Designing a minibinder for a fungal DJ-1/PfpI domain protein

This site poses a mixed chemical problem: a patch of leucine, proline and methionine lies beside several acidic side chains and a stretch of exposed backbone. A binder has to cover the nonpolar surface while leaving the polar groups either solvated or suitably paired. The target is a DJ-1/PfpI domain-containing protein from leotiomyceta, and the binder is a 68-residue miniprotein that presents two helices to it. All structures and effects described here come from computation, and none was measured in an experiment.

Target sequence: MTSTTPNKTLFRVGVLLLPSVQLLDASAIDLFGMITPEYLQACGLPKALVDMGVPVEIHYISATGAGTYMALTASATLPVTDSLSSPAVQPGQLDALLIPGPDPRTVPGEDVLVFLRAHKAADKTDILIICTGSFPAGFAGLLDGKTVTGPRALLGKLKEVFPAGNFVARRWERDGRIWSSGAITNGLDLTAAYLHDKFQKELADLVCGMAEVGDRGQDY

Starting binder: SPKNQPPETEELIADLRALQARFLASFDRKYEASVRAGGGGMSRAQYEKLRRIFERFFRAVIREAEAR

In silico complex, binder last:
């Protein structure tokens, strides 16, 4: 029987799995797993430190629906836990939503755009846009009027397609609830920064220190 | 930390300080043993960074106990 008096409110995070998500982009979710008491206990930390962890619930979300599997790059697959219509992933039910980069040639379905617009309109979800996740986010209007970034090689294209966005060449950028990063491992720098903004500094420092991420700074 | 802590709080703080000391000593010994065995563990830079993080983490826990 483990100690059951958690010191922190449950943090609920979704990962939007569009076709052919970049595996390294999706790996950012692992940092959210590392802040949990269960992970800290598995690292052998004493209970006083384990109790500073944050319980986390992770939802893998796809248009294909719960019980299906989504292919990522590198022949990886992830089980889908929630459809776009699942009550558990609607606005008000997620603290954060990660949008890892899909194949940039993928056109998001209207159901995906409606889902993203609903979260944006409700203004209750922090949205972490990694790499080519900027394209579905842009098509959903999430970048309009925001200072954001994306993959350096694609910033020209992003400015052309989404002229209402203010695109900057930084590793990651924050504008309100919209967080955006450049390509691939820059999503880990984004997530490290997000953890420091959202959680106790000492916990975020531990997770980022153990993972050896987040030391590159915001600027290239 | 205030000098006028209730007796129960003073005992908790002392216990946390003792736990910190034991934890850090164990952490240091594991690192030193790894170095003597020819490495394969943390680099010195990573060890020093994590040691500081643990110290700060314990300090935060102790500060919460002190704050009532």
């Amino acid at each position: 029987m483990t100690s059951t008096t958690p010191n922190k409110t449950l943090f609920r995070v979704g990962v939007l799995l569009l076709p052919s998500v970049q595996l390294l982009d999706a790996s950012a979710i692992d940092l959210f797993g590392m802040i949990t008491p269960e992970y800290l206990q598995a690292c052998g930390l004493p209970k006083a430190l384990v109790d500073m962890g944050v319980p986390v619930e992770i939802h893998y979300i796809s248009a294909t629906g719960a019980g299906t599997y989504m292919a990522l790059t590198a022949s990886a697959t992830l089980p889908v836990t929630d459809s776009l219509s699942s009550p558990a992933v609607q606005p008000g039910q997620l603290d954060a939503l990660l949008i890892p980069g899909p194949d940039p040639r993928t056109v998001p379905g209207e159901d995906v755009l409606v889902f993203l617009r609903a979260h944006k309109a409700a203004d209750k979800t922090d949205i972490l846009i990694i790499c080519t996740g900027s394209f579905p986010a842009g098509f959903a209007g999430l970048l309009d009027g925001k200072t954001v970034t994306g993959p350096r090689a694609l910033l020209g294209k992003l400015k052309e397609v989404f002229p209402a966005g203010n695109f900057v060449a930084r590793r990651w950028e924050r504008d309100g609830r919209i967080w955006s990063s450049g390509a691939i491992t820059n999503g880990l720098d984004l997530t490290a920064a997000y953890l420091h903004d959202k959680f106790q500094k000492e916990l975020a420092d531990l997770v980022c220190g153990m993972a050896e991420v987040g030391d590159r700074g915001q600027d290239y | 930390s205030p000098k006028n802590q209730p007796p129960e709080t003073e005992e908790l703080i002392a216990d946390l300080r003792a736990l910190q000391a034991r934890f850090l000593a164990s952490f240091d010994r594991k690192y030193e043993a790894s170095v003597r065995a020819g490495g394969g563990g943390m680099s010195r830079a990573q060890y020093e960074k994590l040691r500081r993080i643990f110290e700060r983490f314990f300090r935060a826990v102790i500060r919460e106990a002190e704050a009532r």

Each mutant is made from the best design so far, called the parent, and compared with it. Changes are always in the binder.

1. Changing I to Y at position 53 and F to E at position 57 makes predicted binding weaker. Both sit on helix 2, where I53 rests against target D205 and L206, and F57 reaches target L49, M52, E202, L203 and L206. The mutant cannot be placed reliably, so its contacts are unknown. A carboxylate among leucines and beside target E202 looks costly, although the larger tyrosine could also contribute.

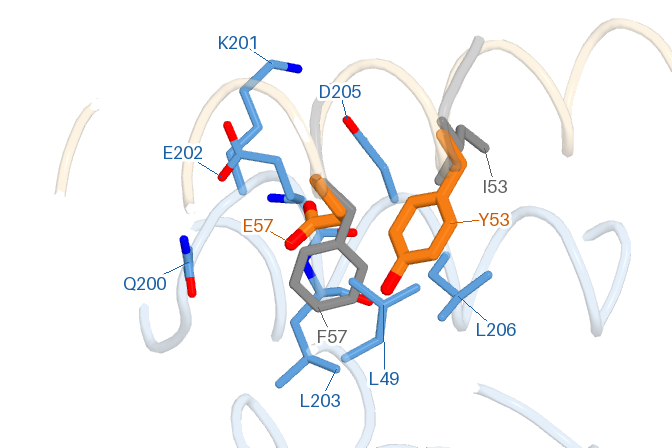
F to E at position 57 and I to Y at position 53 are overlaid on the parent's pose, with old side chains gray, new ones orange and target residues, including L49, E202, D205 and L206, blue. Dashes in these pictures mark polar contacts in a single prediction; the text follows the consensus of the predictions, so the two can differ.

2. With L to K at position 19, F to Q at position 23 and F to M at position 57, predicted binding is weaker. In the parent, L19 and F23 of helix 1 cover target P46, and F23 also meets target L45. No dependable arrangement emerges for the mutant. Polar side chains would plausibly cover that nonpolar loop less well, but their effect cannot be separated from the methionine's.

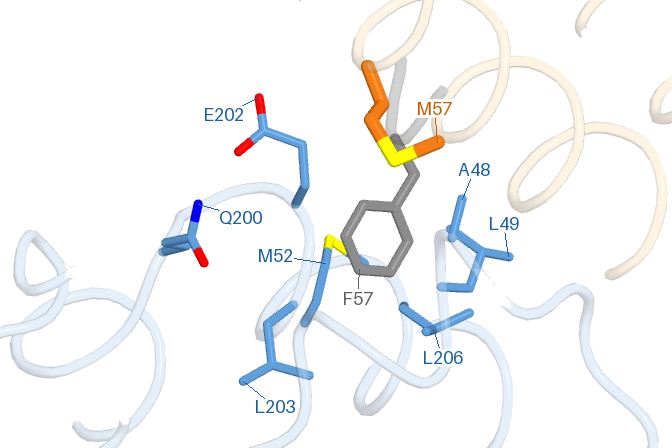
F to M at position 57 is shown among target L49, M52, E202 and L206.

3. The single change F to A at position 57 gives much stronger predicted binding. Of the ring's many neighbors, alanine keeps only target M52, and binder F54 also loses its contact with target L49. The likely explanation is that the ring crowds the interface and a methyl group lets the helix settle better. Touching more residues does not necessarily mean fitting well. This mutant becomes the parent.

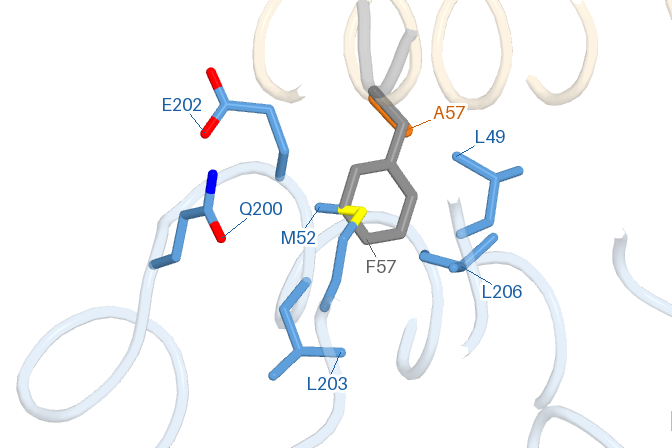
F to A at position 57 is shown with target L49, M52, E202 and L206.

4. Combining R to N at position 51, R to A at position 56 and F to L at position 58 leaves predicted binding much weaker. In the parent, R51 has no steady partner and R56 only grazes target E202, whereas F58 lies against target P46 and L49. Loss of the ring is therefore the main suspect, though there is no trustworthy model of the mutant complex to check.

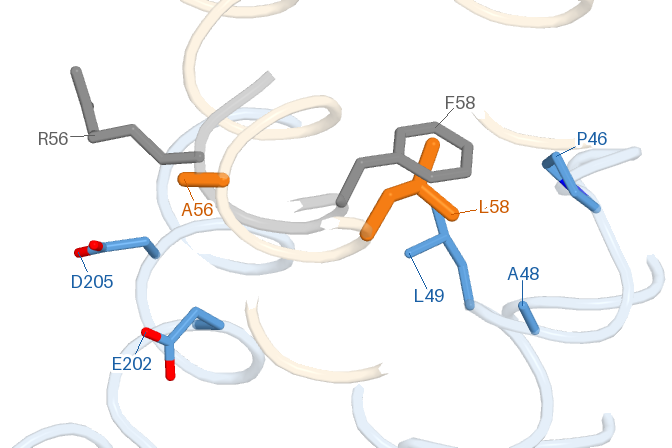
F to L at position 58 and R to A at position 56 appear beside target P46, L49 and E202.

5. This mutant carries F to V at position 23, K to N at position 49 and F to K at position 58, and its predicted binding is much weaker. Its position on the target is unresolved. The changes remove both rings around target P46, along with the charge that lets binder K49 form a salt bridge with target D215. Any of these losses could matter.

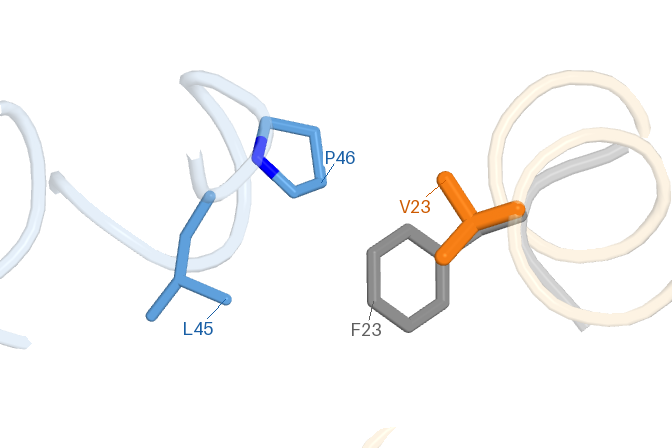
F to V at position 23 is laid onto the parent's pose next to target L45 and P46.

6. Changing L to N at position 16, F to M at position 58 and R to Q at position 63 greatly weakens predicted binding. The parent's L16 brushes target A48, F58 covers target P46 and L49, and R63 pairs with target E202. Flexible methionine may be a poor substitute for a flat ring, and asparagine may destabilize helix 1. With no reliable placement, both ideas remain inferences.

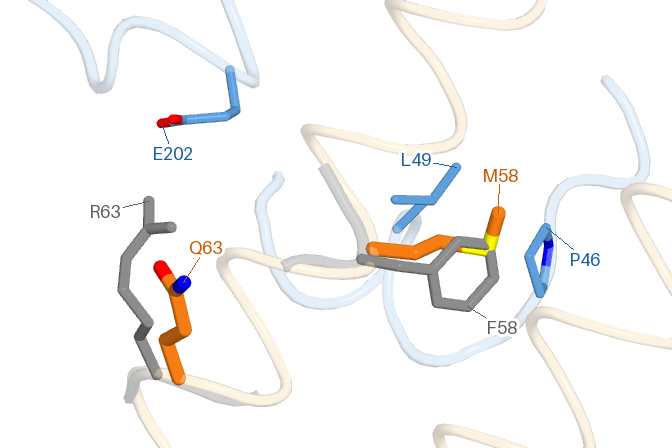
F to M at position 58 and R to Q at position 63 are drawn with target P46, L49 and E202.

7. On its own, R to A at position 63 leaves predicted binding about the same. The salt bridge to target E202 disappears, and alanine makes no steady contact in its place. Exposed ion pairs often contribute little because water solvates the separated charges well, which may be the case here. The parent keeps R63.

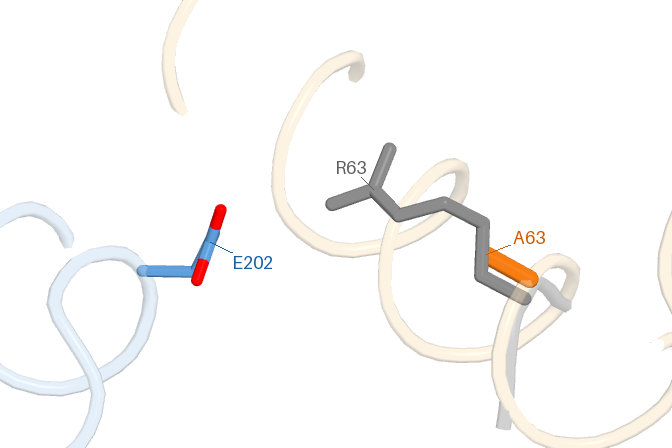
R to A at position 63 is shown opposite target E202.

8. Together, F to V at position 54, F to W at position 58 and A to N at position 60 make predicted binding much weaker. In the parent, F54 spans target L45 and L206, F58 meets target P46 and L49, and A60 sits against target E202. The mutant has no convincing docked arrangement. Valine could leave a gap, while tryptophan and asparagine could each need more room than is available.

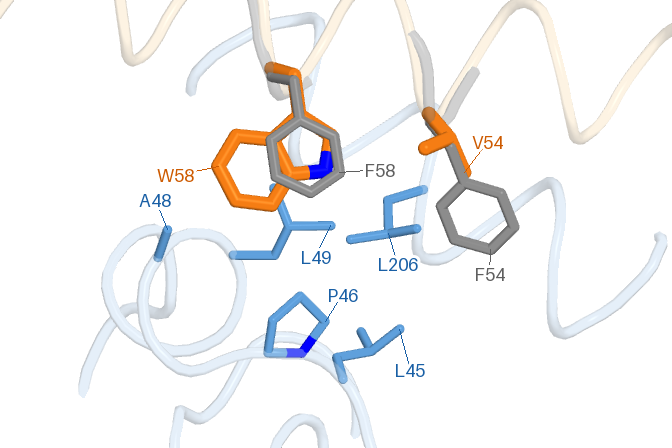
F to W at position 58 and F to V at position 54 are superimposed on the parent's pose near target L45, P46, L49 and L206.

9. After R to S at position 56, predicted binding is essentially unchanged. Serine, like arginine, makes only glancing contact with target E202, so the long cationic side chain seems to add little despite its acidic neighbor. The parent stays as it is.

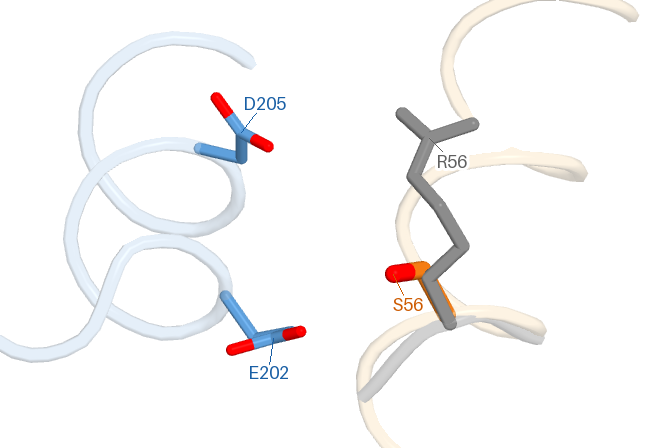
R to S at position 56 appears with target E202 and D205.

10. Changing A to I at position 57 makes predicted binding much weaker. Alanine fits against target M52, but the isoleucine mutant cannot be positioned with confidence. Taken with mutant 3, this suggests a tight space where hydrophobicity does not make up for bulk. Isoleucine's branch close to the backbone may be especially awkward.

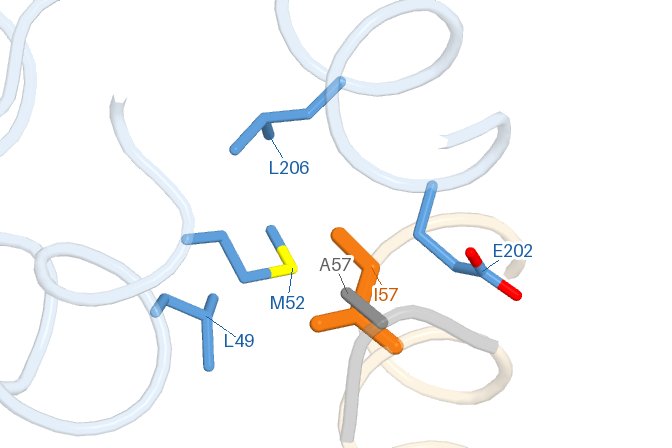
A to I at position 57 is shown among target L49, M52, E202 and L206.

11. With R to V at position 56, A to G at position 57 and F to Y at position 58, predicted binding is much weaker. The new contacts are uncertain. Glycine removes the methyl group that meets target M52, and tyrosine adds a hydroxyl to the ring facing target P46 and L49. Valine and glycine also favor helices less than the residues they replace, so several causes are possible.

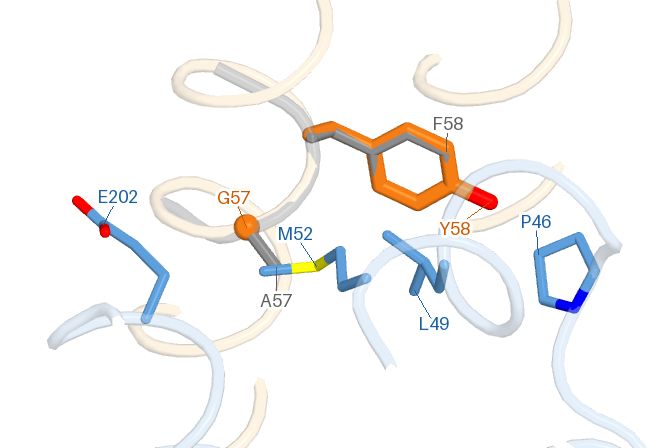
A to G at position 57 and F to Y at position 58 are overlaid on the parent's pose beside target P46, L49 and M52.

12. The changes L to I at position 16, L to F at position 19 and E to K at position 64 give much weaker predicted binding. The parent's L19 rests on target P46, while L16 and E64 only skim target A48 and Q200, respectively. Reshaping two side chains on helix 1 could disturb its packing, but no clear binding mode emerges, and the contacts do not identify a cause.

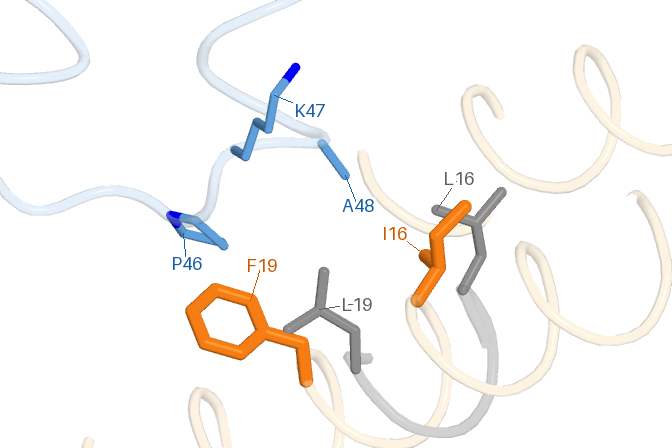
L to F at position 19 and L to I at position 16 are drawn beside target P46, K47 and A48.

13. Changing E to Q at position 64 makes no appreciable difference to predicted binding. A marginal contact with target Q200 gives way to an equally marginal one with target P6. The negative charge appears dispensable here, and the change is not carried forward.

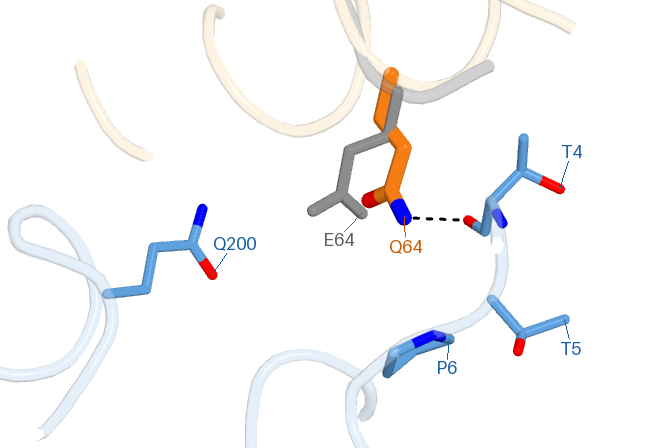
E to Q at position 64 is shown with target T4, T5, P6 and Q200.

14. With L to T at position 50, predicted binding is weaker. Leucine lies against target G209, whereas threonine makes no lasting contact. Because glycine has no side chain, a partner must reach all the way to its backbone, and the shorter, more polar threonine probably cannot.

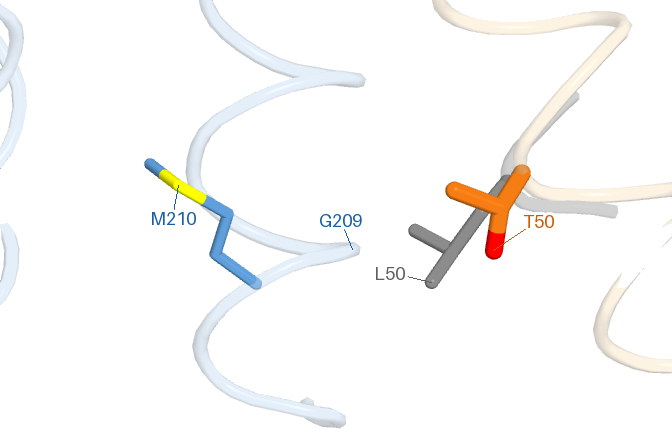
L to T at position 50 appears next to target G209 and M210.

15. Combining I to R at position 53, F to Y at position 54 and R to H at position 56 makes predicted binding much weaker. The parent's I53 and F54 both cover target L206, and the mutant finds no well-defined seat. Arginine might in principle pair with target D205, but a charge and a hydroxyl beside that leucine plausibly cost more. Position 56 is a less likely cause, given its tolerance of serine.

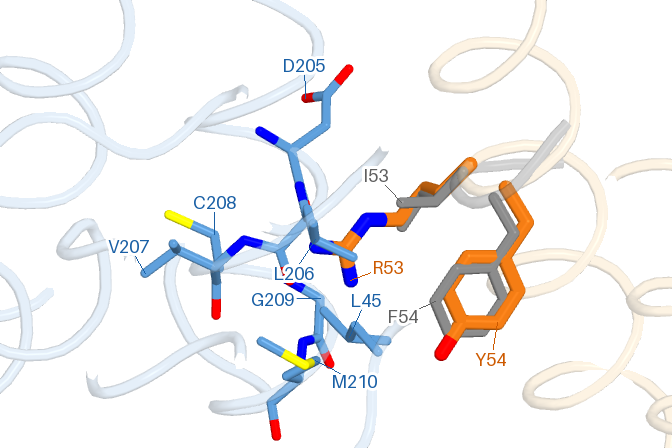
F to Y at position 54 and I to R at position 53 are laid onto the parent's pose near target L45, D205 and L206.

16. Changing Q to R at position 46 and R to S at position 56 makes predicted binding stronger. The parent's Q46 only brushes target G209 and E212. Arginine donates hydrogen bonds to the backbone of target G209 and M210, lies along target E212 and forms a salt bridge with it. Binder S56 remains marginal, and the bridge from binder R63 to target E202 is lost. Since the serine alone is neutral in mutant 9, the gain most likely comes from R46, whose guanidinium group can serve several oxygen acceptors at once. Both changes enter the parent.

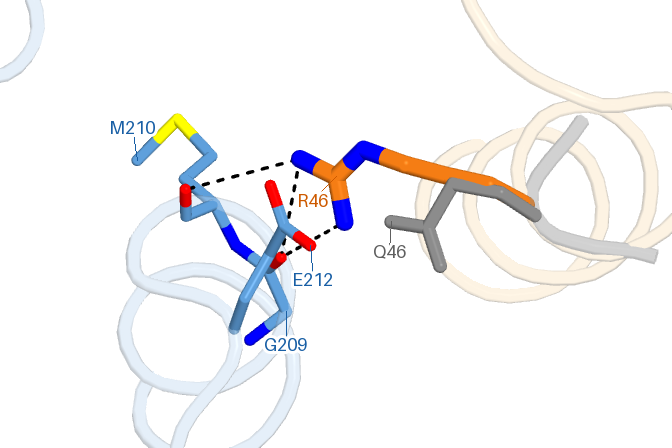
Q to R at position 46 is shown with target G209, M210 and E212.

17. With E to A at position 8, L to E at position 12 and Q to K at position 20, predicted binding is stronger. Position 8 is in the N-terminal loop and the others are on helix 1, and none touches the target steadily before or after. Binder R63 regains its bridge to target E202, but mutant 7 suggests that is worth little, so the contacts do not explain the gain. An indirect effect on the binder's fold is possible. All three changes are kept.

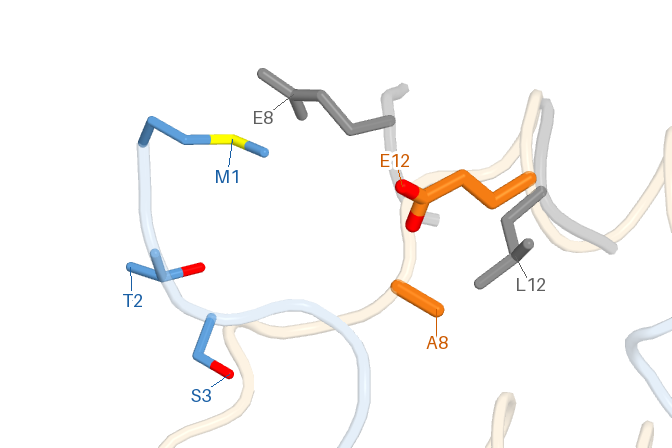
L to E at position 12 and E to A at position 8 are drawn with target M1, T2 and S3.

18. The changes S to N at position 1, Q to R at position 5 and L to E at position 19 leave predicted binding about level. The binder's tail loses its contacts with target P6, N7 and K8. Meanwhile, E19 still rests on target P46 and adds contact with target A48, as does binder F58. E19 also accepts hydrogen bonds from the backbone of target K47 and A48. Gains and losses may cancel, or both may be small. The parent is retained.

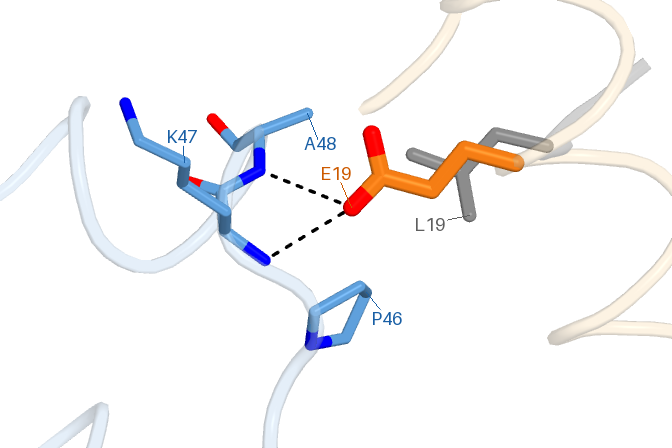
L to E at position 19 appears beside target P46, K47 and A48.

The best design is mutant 17, with much stronger predicted binding than the start. It carries E to A at position 8, L to E at position 12, Q to K at position 20, Q to R at position 46, R to S at position 56 and F to A at position 57.

Final binder: SPKNQPPATEEEIADLRALKARFLASFDRKYEASVRAGGGGMSRARYEKLRRIFESAFRAVIREAEAR

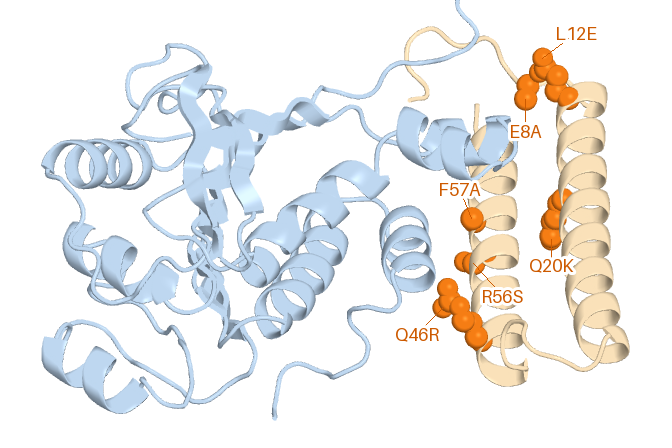
The final complex shows the target in pale blue and the binder in pale orange, with side chains that differ from the start as orange spheres.

For this target, the predictions favor a closely fitted nonpolar face on helix 2. The clearest preferences are a small alanine at position 57 against target M52 and a leucine at position 50 that reaches target G209. Around them, binder I53, F54 and F58, with F23 from helix 1, cover target L45, P46, L49 and L206. Every mutant that alters those four residues has weaker predicted binding, though each carries several changes. At the polar edge, the predictions favor arginine at position 46, where it engages both the target backbone and target E212. Binder K49 pairs with target D215, but its value is never tested alone.

Positions 56, 63 and 64 each tolerate losing their charge, and position 19 can accommodate a glutamate that bonds to the target backbone, at least in the combination tried. The predictions argue against bulk at position 57, a short polar residue at position 50 and, less directly, adding charges or hydroxyls to the nonpolar center or reshaping its remaining phenylalanines.